The patch of target that the binder covers is mostly one helix near the end of the chain, flanked by a strand and a few loop residues. It is largely greasy and lined with small side chains, so a partner can come close, while a few polar groups and exposed backbone offer hydrogen bonds. The target is a Nudix hydrolase domain-containing protein from the Parcubacteria group; the Nudix family is known for cleaving nucleoside diphosphates linked to other groups.

Target sequence: MSQNIDRNDQQSLSDDEMAQLLTLLGKVDGNKPLGTPLFNAISPLVVQSAVEAVCLRLNPEKKVEVYLIQRSLNDTAYPGEWHCPGSVMRPGEDFDDVFARLEEGEFIGKLSQKQFVANMNNPREARGHFLSVIYLCLLRGKTNLRGAWFPVDNLPNKTVNHHKEVIIPSTVGTFMAMNICKFL

Starting binder, a 67-residue minibinder: MSKRERLLAVIDSPDPRVDEEIERLVAEYAREGFFENRYNFSRVVYRLWKRGREEPLIELVKAFRRR

Co-folded model of the target and the binder:
């Protein structure tokens, strides 16, 4: 009970400052846009969890391709860069809620075979500390006009670096391991 | 540095001179039956596949399945 109050001395805030902060935080709705000043203040204080939906396929030449979407030139992070679609989880969401948002808003298409790949810790990502939950997916149906399939060994020059260097290789590894296991 | 740490330090190197070292480290892991971290396992599988190293890749996947 009182131990949380007694732990206030762990921060560099006075009791009055802490009380004011708690009151103001109580006015914030985490399911609405925070705005840039508030986001910048909060993002260093938390670890954000994101779901990354990495869609792979084999092309007719048996090369592995990945589906990427190009980010808007107006994005505050990675403007104009290609990335695996993903979304930060919102308070109260299950994984299926995130996949539904990705299907409707990012892929304009249906995701199947949502195979867990790994949790990937990125403490110093440009937008803050992210713990990414990586899923290998199959994409079916129509696709976003800003999306395209690329060979994993010939990604666009402007591909988000941690997607190119970490997320995509790890997902391809899982994809190939699963294919090998089917024929053992 | 542990064998696991050494492997992760070199697995992303484009230098083909580390390929034999990578394969030796992977073969040792396969005999020991250990990959505790699926992320690291998947990165090693990707490297071996990308480099066309079919036999070490199959042995690695077999070792991982036994866990």
């Amino acid at each position: 009970m009182s131990q949380n109050i007694d732990r206030n001395d762990q921060q560099s805030l006075s009791d009055d400052e802490m009380a004011q902060l708690l009151t103001l935080l109580g006015k914030v709705d985490g399911n609405k846009p925070l705005g840039t000043p508030l986001f910048n203040a909060i993002s260093p204080l938390v670890v954000q969890s994101a779901v990354e939906a990495v869609c792979l396929r084999l092309n007719p030449e048996k090369k592995v391709e990945v589906y990427l979407i190009q980010r808007s030139l107006n994005d505050t992070a990675y403007p104009g860069e290609w990335h695996c679609p993903g979304s930060v989880m919102r308070p109260g969401e299950d994984f299926d809620d995130v996949f539904a948002r990705l299907e409707e808003g990012e892929f304009i298409g249906k995701l199947s075979q949502k195979q867990f790949v790994a949790n990937m810790n990125n403490p110093r990502e440009a937008r803050g500390h992210f713990l990414s939950v990586i899923y290998l997916c199959l994409l079916r149906g129509k696709t976003n006009l800003r999306g395209a399939w690329f060979p994993v060994d010939n990604l666009p020059n402007k591909t988000v670096n941690h997607h190119k260097e970490v997320i995509i290789p790890s997902t391809v590894g899982t994809f190939m391991a699963m294919n090998i296991c089917k024929f053992l | 540095m542990s064998k696991r740490e050494r492997l992760l330090a070199v697995i992303d190197s484009p230098d083909p001179r580390v390929d034999e070292e990578i394969e030796r480290l992977v073969a040792e892991y396969a005999r020991e039956g250990f990959f505790e971290n699926r992320y690291n396992f998947s990165r090693v599988v990707y490297r071996l596949w990308k480099r066309g190293r079919e036999e070490p890749l199959i042995e690695l996947v077999k070792a991982f399945r036994r866990r």

All the structures here are computed, and every gain, loss or tie is a computational prediction, not a measurement. On the target, the helix offers Val166, Pro169, Val172, Ala177, Ile180 and Cys181, with Glu165 and Ser170 among its polar members. Phe116 and Ala118 lie on the strand, and Leu184 sits near the chain's end. The binder's helices 3 and 4 carry most of the swaps below. The model does not place the starting binder reliably, so its contacts cannot be read.

## Mutant 1: Ser42Tyr and Arg65Phe

This mutant makes two swaps, Ser42Tyr on binder helix 3 and Arg65Phe on helix 4. The modelled interface deteriorates, and the working design stays as it was. Both swaps add an aromatic ring, and the second also removes a positive charge. Neither pose is dependable, so the contacts cannot say which change hurts.

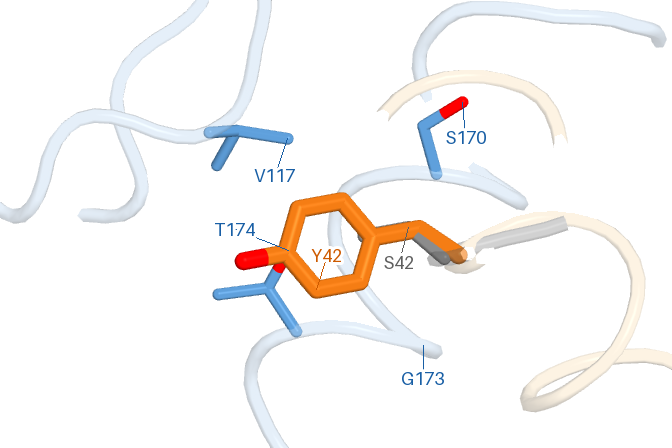
Close-up of Ser42Tyr, old side chain gray and new one orange, with target residues Val117, Ser170, Gly173 and Thr174 in blue. In every panel, a dashed line is a polar contact in that particular model; the text follows the consensus of the predictions, so the two can differ.

## Mutant 2: Ser42His, Tyr46Gln and Val61Leu

Here Ser42His and Tyr46Gln fall on helix 3 and Val61Leu on helix 4. The mutant is predicted to bind more weakly and is set aside. Tyr46Gln gives up an aromatic ring, a possible cost against a greasy surface, but three swaps move together and no contact is reliable enough to separate them.

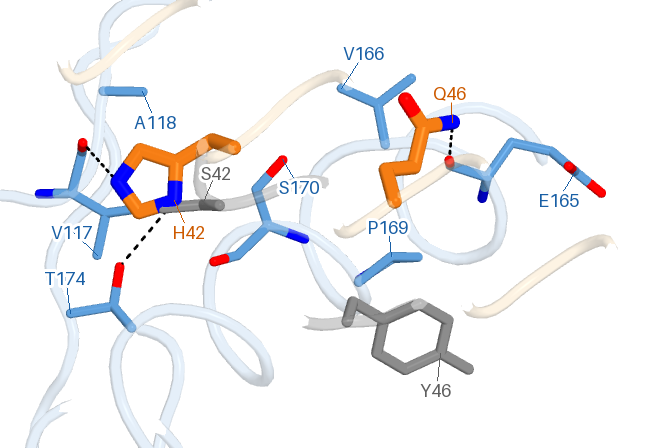
Close-up of Ser42His and Tyr46Gln, with target residues including Val117, Glu165, Pro169 and Ser170.

## Mutant 3: Ile58Val and Val61Tyr

Both swaps lie on helix 4: Ile58Val trims a side chain, and Val61Tyr builds a much larger one. Predicted binding is reduced, so neither is kept. The size jump at 61 may be hard to accommodate, though the uncertain pose leaves that as a guess.

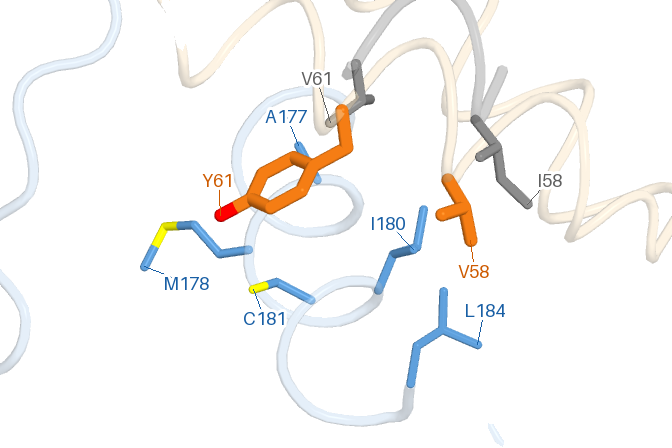
Close-up of Ile58Val and Val61Tyr, with target residues Ala177, Met178, Ile180, Cys181 and Leu184.

## Mutant 4: Tyr39Glu and Ser42Thr

On helix 3, Tyr39Glu replaces an aromatic ring with a negative charge, while Ser42Thr adds only a methyl group. The modelled interface deteriorates, and the working design is unchanged. Glutamate is the more drastic swap and perhaps the likelier culprit, but the pair is never separated.

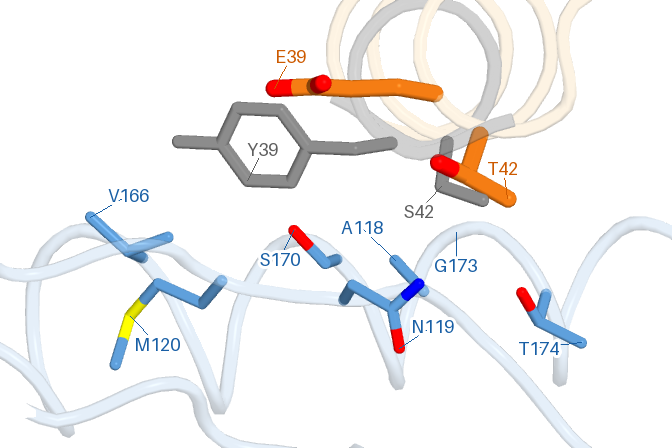
Close-up of Tyr39Glu and Ser42Thr, with target residues including Ala118, Val166, Ser170 and Thr174.

## Mutant 5: Trp49Phe and Val61Ile

Trp49Phe, on helix 3, swaps a large ring system for a smaller one; Val61Ile, on helix 4, adds a single carbon. Weaker binding is predicted, and both swaps are dropped. These are conservative changes, and without a trustworthy pose the reason stays open.

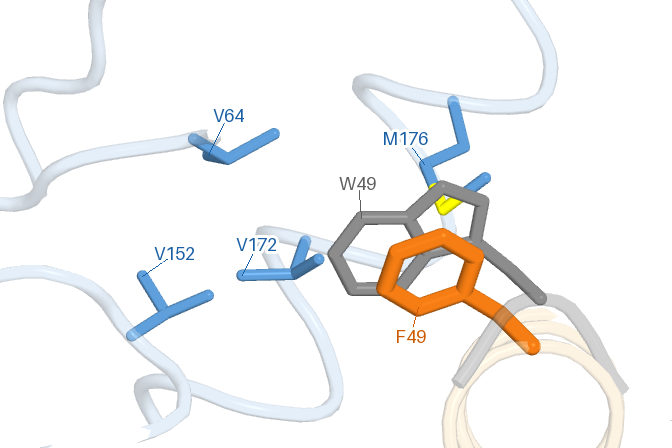
Close-up of Trp49Phe, with target residues Val64, Val152, Val172 and Met176.

## Mutant 6: Val45Tyr and Lys62Leu

Val45Tyr puts a bulky ring on helix 3, and Lys62Leu exchanges a charged chain for a greasy one on helix 4. Predicted binding is reduced; the working design stands. Added bulk at 45 and lost charge at 62 are both plausible causes, and no contact can be read to choose between them.

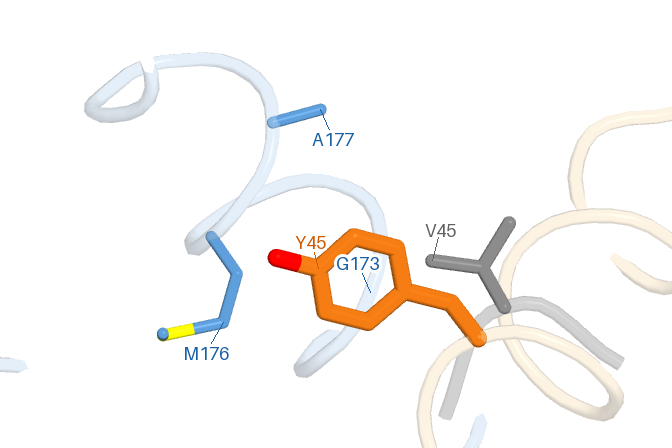
Close-up of Val45Tyr, with target residues Gly173, Met176 and Ala177.

## Mutant 7: Tyr46Trp and Ile58Val

Tyr46Trp keeps an aromatic side chain on helix 3 but enlarges it, and Ile58Val shortens a side chain on helix 4. This mutant, too, is predicted to bind more weakly and goes no further. Tryptophan is bulkier than tyrosine and lacks its hydroxyl, which may matter, but the model gives no firm contacts to test the idea.

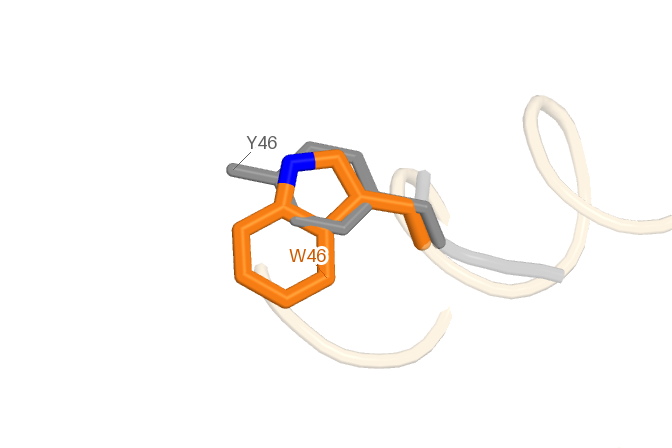
Close-up of Tyr46Trp, the old binder laid onto the new pose, with no target residue near enough to be drawn.

## Mutant 8: Tyr39Phe and Ser42Ala

Each of these helix 3 swaps removes a hydroxyl: Tyr39Phe keeps the ring, and Ser42Ala keeps the side chain small. Predicted binding is essentially unchanged, so the working design is retained. With size and shape nearly preserved, the result hints that neither hydroxyl is critical in the starting context, though opposing effects could cancel.

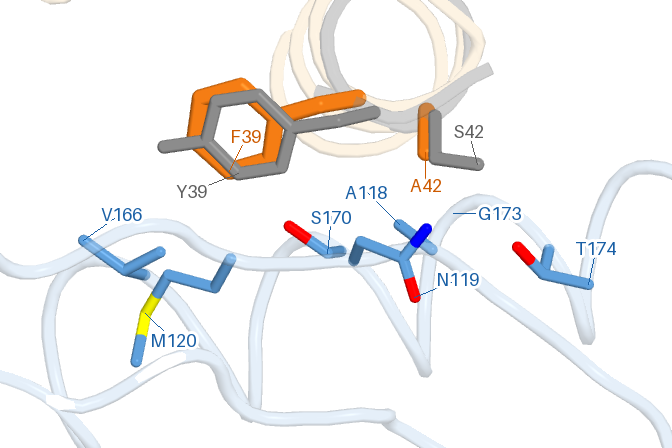
Close-up of Tyr39Phe and Ser42Ala, with target residues including Ala118, Val166, Ser170 and Thr174.

## Mutant 9: Phe41Tyr, Tyr46Trp and Ile58Met

Phe41Tyr adds a hydroxyl on helix 3, Tyr46Trp enlarges a ring there, and Ile58Met puts a longer, more flexible chain on helix 4. The modelled interface deteriorates, and none of the three is adopted. A polar group added at 41 could be costly in greasy surroundings, but the trial cannot isolate it.

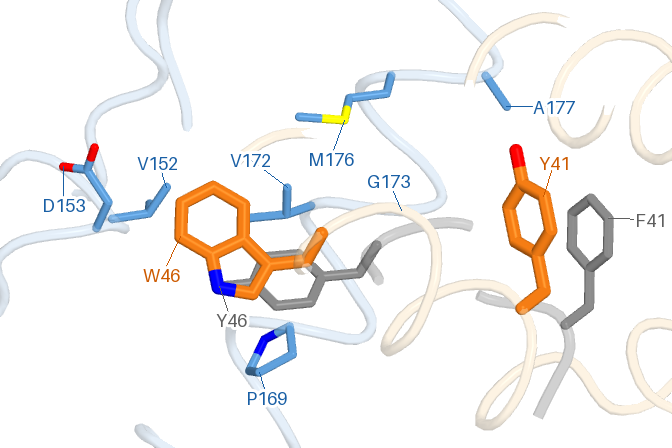
Close-up of Phe41Tyr and Tyr46Trp, with target residues including Val152, Pro169, Val172 and Ala177.

## Mutant 10: Arg43Glu, Val45Lys and Tyr46Met

Three helix 3 positions change at once: Arg43Glu reverses a charge, Val45Lys introduces one, and Tyr46Met replaces a ring with a flexible chain. Predicted binding is reduced, and the working design carries on. Altered charge is a reasonable suspect, but the contacts remain unreadable.

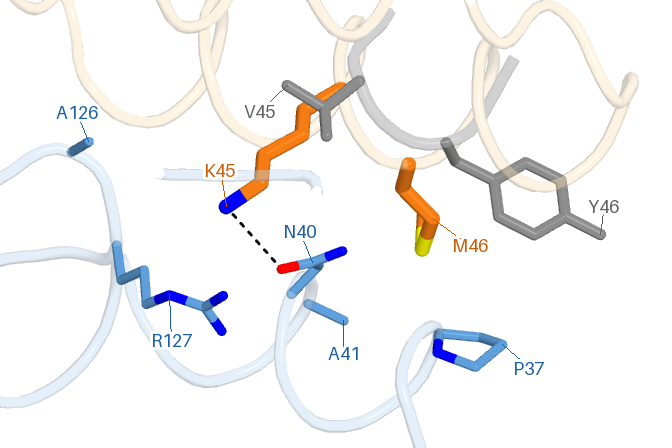
Close-up of Val45Lys and Tyr46Met, the old binder laid onto the new pose, with target residues including Pro37, Asn40, Ala126 and Arg127.

## Mutant 11: Arg38Trp, Tyr46Gln and Arg65Trp

Arg38Trp and Arg65Trp replace charged chains with large rings on helices 3 and 4, while Tyr46Gln removes a ring from helix 3. The mutant is predicted to bind more weakly and is discarded. Two positive charges and the tyrosine ring at 46 disappear together, so the loss has several possible sources.

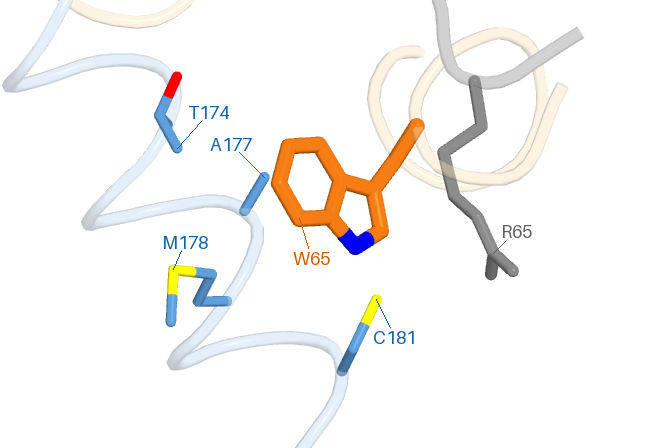
Close-up of Arg65Trp, the old binder laid onto the new pose, with target residues Thr174, Ala177, Met178 and Cys181.

## Mutant 12: Tyr46Glu and Arg65Tyr

Tyr46Glu places a negative charge on helix 3, and Arg65Tyr places an aromatic ring on helix 4. The modelled interface improves, and both swaps enter the working design. Contacts can now be read: Glu46 touches the target's Val172, and Tyr65 rests against Ala177 and Cys181. A ring suits those small, fairly nonpolar neighbors, but the earlier contacts are unknown, so the credit stays shared.

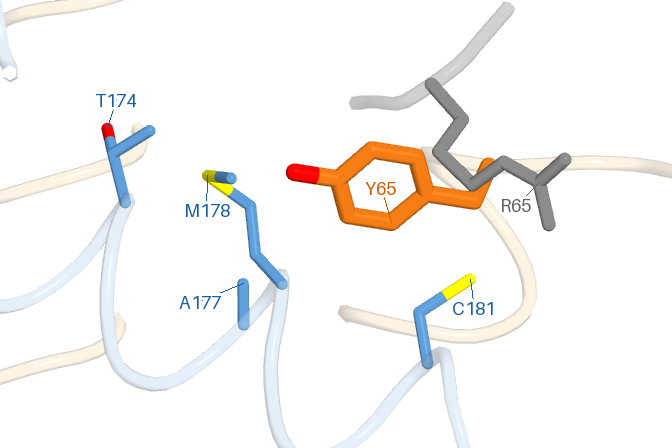
Close-up of Arg65Tyr, the old binder laid onto the new pose, with target residues Thr174, Ala177, Met178 and Cys181.

## Mutant 13: Glu46Tyr and Arg51Ala

Glu46Tyr restores the starting residue at 46, and Arg51Ala shortens a side chain further along helix 3. The mutant is predicted to bind much more tightly, and both swaps are kept. Glu46 met only Val172; Tyr46 meets Pro169 as well, and a ring probably suits this greasy pair better than a charge. Residue 51 has no lasting target contact before or after.

The surroundings shift too. Arg38 gains Phe116 and Ala118 but loses Val117, and Arg43 gains a hydrogen bond to Glu165's backbone. Tyr39 and Ser42 both lose contacts with Ser170. Relative to the start, the working design now differs only by Arg65Tyr and Arg51Ala.

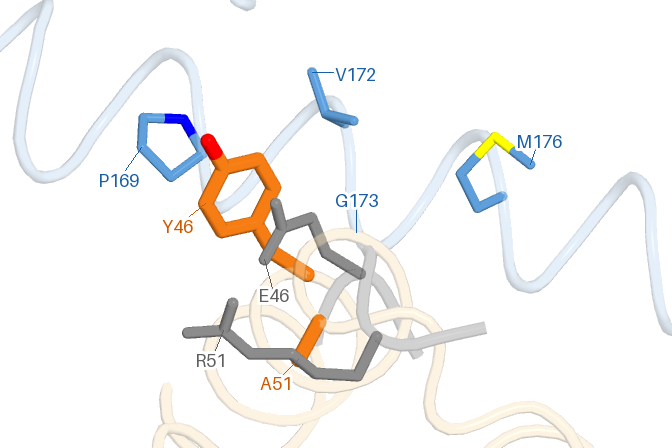
Close-up of Glu46Tyr and Arg51Ala, with target residues Pro169, Val172, Gly173 and Met176.

## Mutant 14: Val45Thr and Lys62Tyr

Val45Thr exchanges a greasy side chain for a similarly sized polar one on helix 3; Lys62Tyr trades charge for a ring on helix 4. Predicted binding is reduced, so the working design keeps Val45 and Lys62. Thr45 still touches Gly173 and even gains a hydrogen bond to its backbone, and Tyr62 still meets Leu184. Elsewhere, Arg43 loses Ser170 and Trp49 loses Val64, which may contribute to the decline.

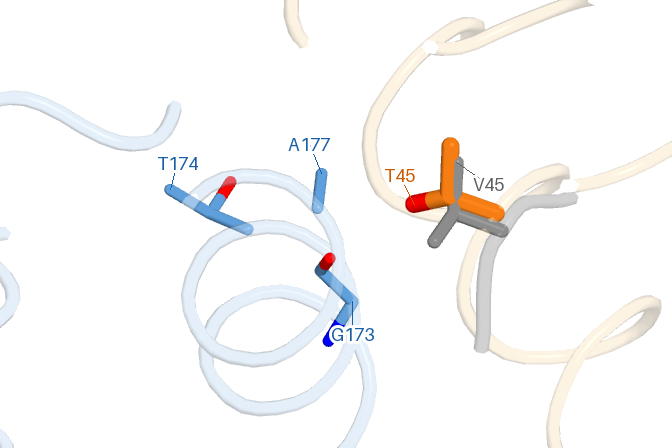
Close-up of Val45Thr, with target residues Gly173, Thr174 and Ala177.

## Mutant 15: Arg38Lys and Tyr46Phe

Arg38Lys preserves a positive charge, and Tyr46Phe preserves a ring without its hydroxyl, both on helix 3. Predicted binding is about the same, and the working design is not replaced. Lys38 still reaches Phe116 and Ala118, and Phe46 still covers Pro169 and Val172. Those conserved contacts fit the neutral result, although Trp49 loses Val64.

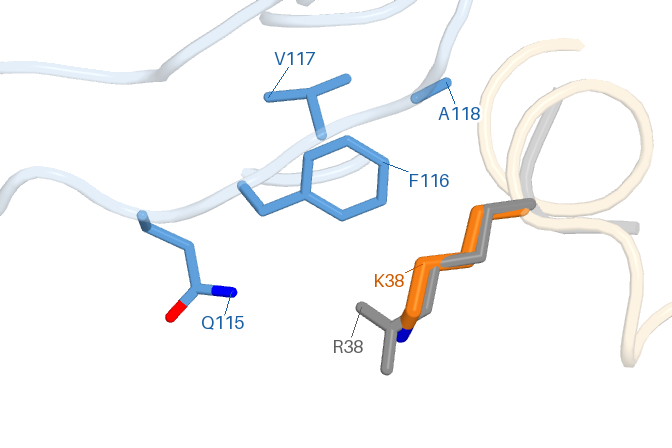
Close-up of Arg38Lys, with target residues Gln115, Phe116, Val117 and Ala118.

## Mutant 16: Asp19Asn, Arg43Tyr and Ile58Ser

Asp19Asn removes a charge on helix 2, Arg43Tyr trades charge for a ring on helix 3, and Ile58Ser makes a helix 4 side chain small and polar. The mutant is predicted to bind about equally well, so no swap is carried forward. Arg43's hydrogen bond to Glu165's backbone and its contact with Ser170 give way to Tyr43 against Pro169. Tyr39 gains Ser170, while Trp49 loses Val64; these exchanges may balance. Residue 19 makes no steady contact, and 58 only grazes Leu184 either way.

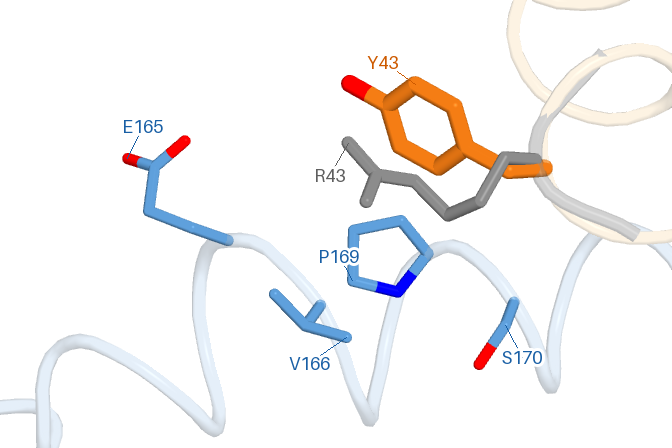
Close-up of Arg43Tyr, with target residues Glu165, Val166, Pro169 and Ser170.

## Mutant 17: Arg4Met, Ser13Asn and Arg43Tyr

Arg4Met lies on helix 1, Ser13Asn in a loop, and Arg43Tyr again on helix 3. The modelled interface improves, and all three swaps join the working design. Tyr43 again exchanges Arg43's contacts for Pro169, a reasonable partner for a ring, and Tyr39 again gains Ser170. Yet the same exchange accompanied a tie in the previous mutant, so Arg43Tyr cannot claim the gain alone. Residues 4 and 13 have no steady target contact, leaving their part unexplained.

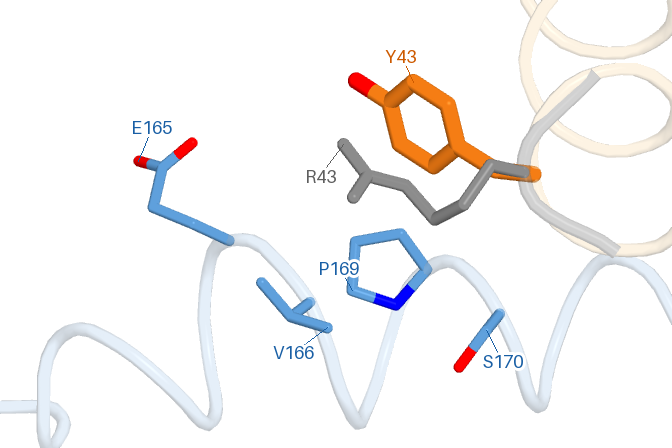
Close-up of Arg43Tyr, with target residues Glu165, Val166, Pro169 and Ser170.

## The best design and what the target wants

This last mutant is the overall best, with a confident modelled interface and far stronger predicted binding than the start. It carries Arg4Met, Ser13Asn, Arg43Tyr, Arg51Ala and Arg65Tyr.

Best design: MSKMERLLAVIDNPDPRVDEEIERLVAEYAREGFFENRYNFSYVVYRLWKAGREEPLIELVKAFYRR

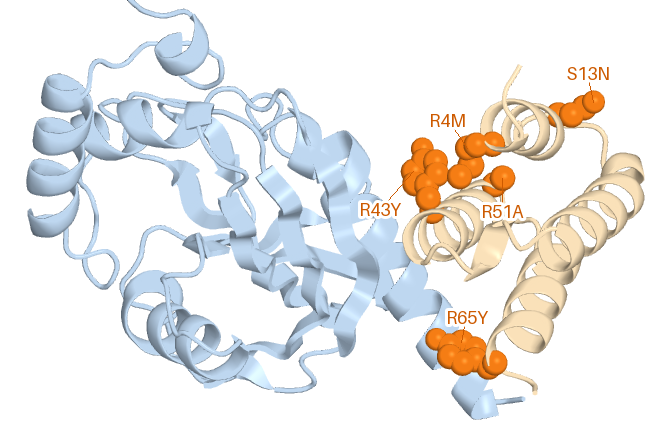
The whole complex, target pale blue and binder pale orange, with side chains that differ from the start shown as orange spheres.

The predictions favor a binder that lays helix 3 along the target's helix and supports it with helix 4. At 46, a tyrosine or phenylalanine suits Pro169 and Val172; glutamate there gave a much poorer prediction than tyrosine, though Arg51Ala changed alongside it. Tyrosine at 43 also meets Pro169, but its benefit remains uncertain. At 39, a ring reaches Val166 and Ser170, and the one trial of a negative charge there fared worse.

Position 38 wants a long, positively charged chain beside Phe116 and Ala118: lysine seems to serve as well as arginine. Position 42 favors a small side chain near Ser170 and Thr174, since serine and alanine look equivalent while the larger replacements came with losses. Valine at 45, against Gly173 and Ala177, was never bettered by tyrosine, lysine or threonine. Phe41 and Trp49 add greasy contacts, and the swaps tried there came with losses.

On helix 4, Tyr65 covers Ala177 and Cys181, whereas phenylalanine and tryptophan at 65 appeared only in losing combinations. Val61 and Lys62 are also best left alone on present evidence, and Leu57, which meets Ile180, was never varied. The things to avoid are oversized side chains at 42 and 45 and charge where a ring meets the greasy helix. Most of these swaps were tested in company, so each lesson is a computed tendency, best checked one swap at a time.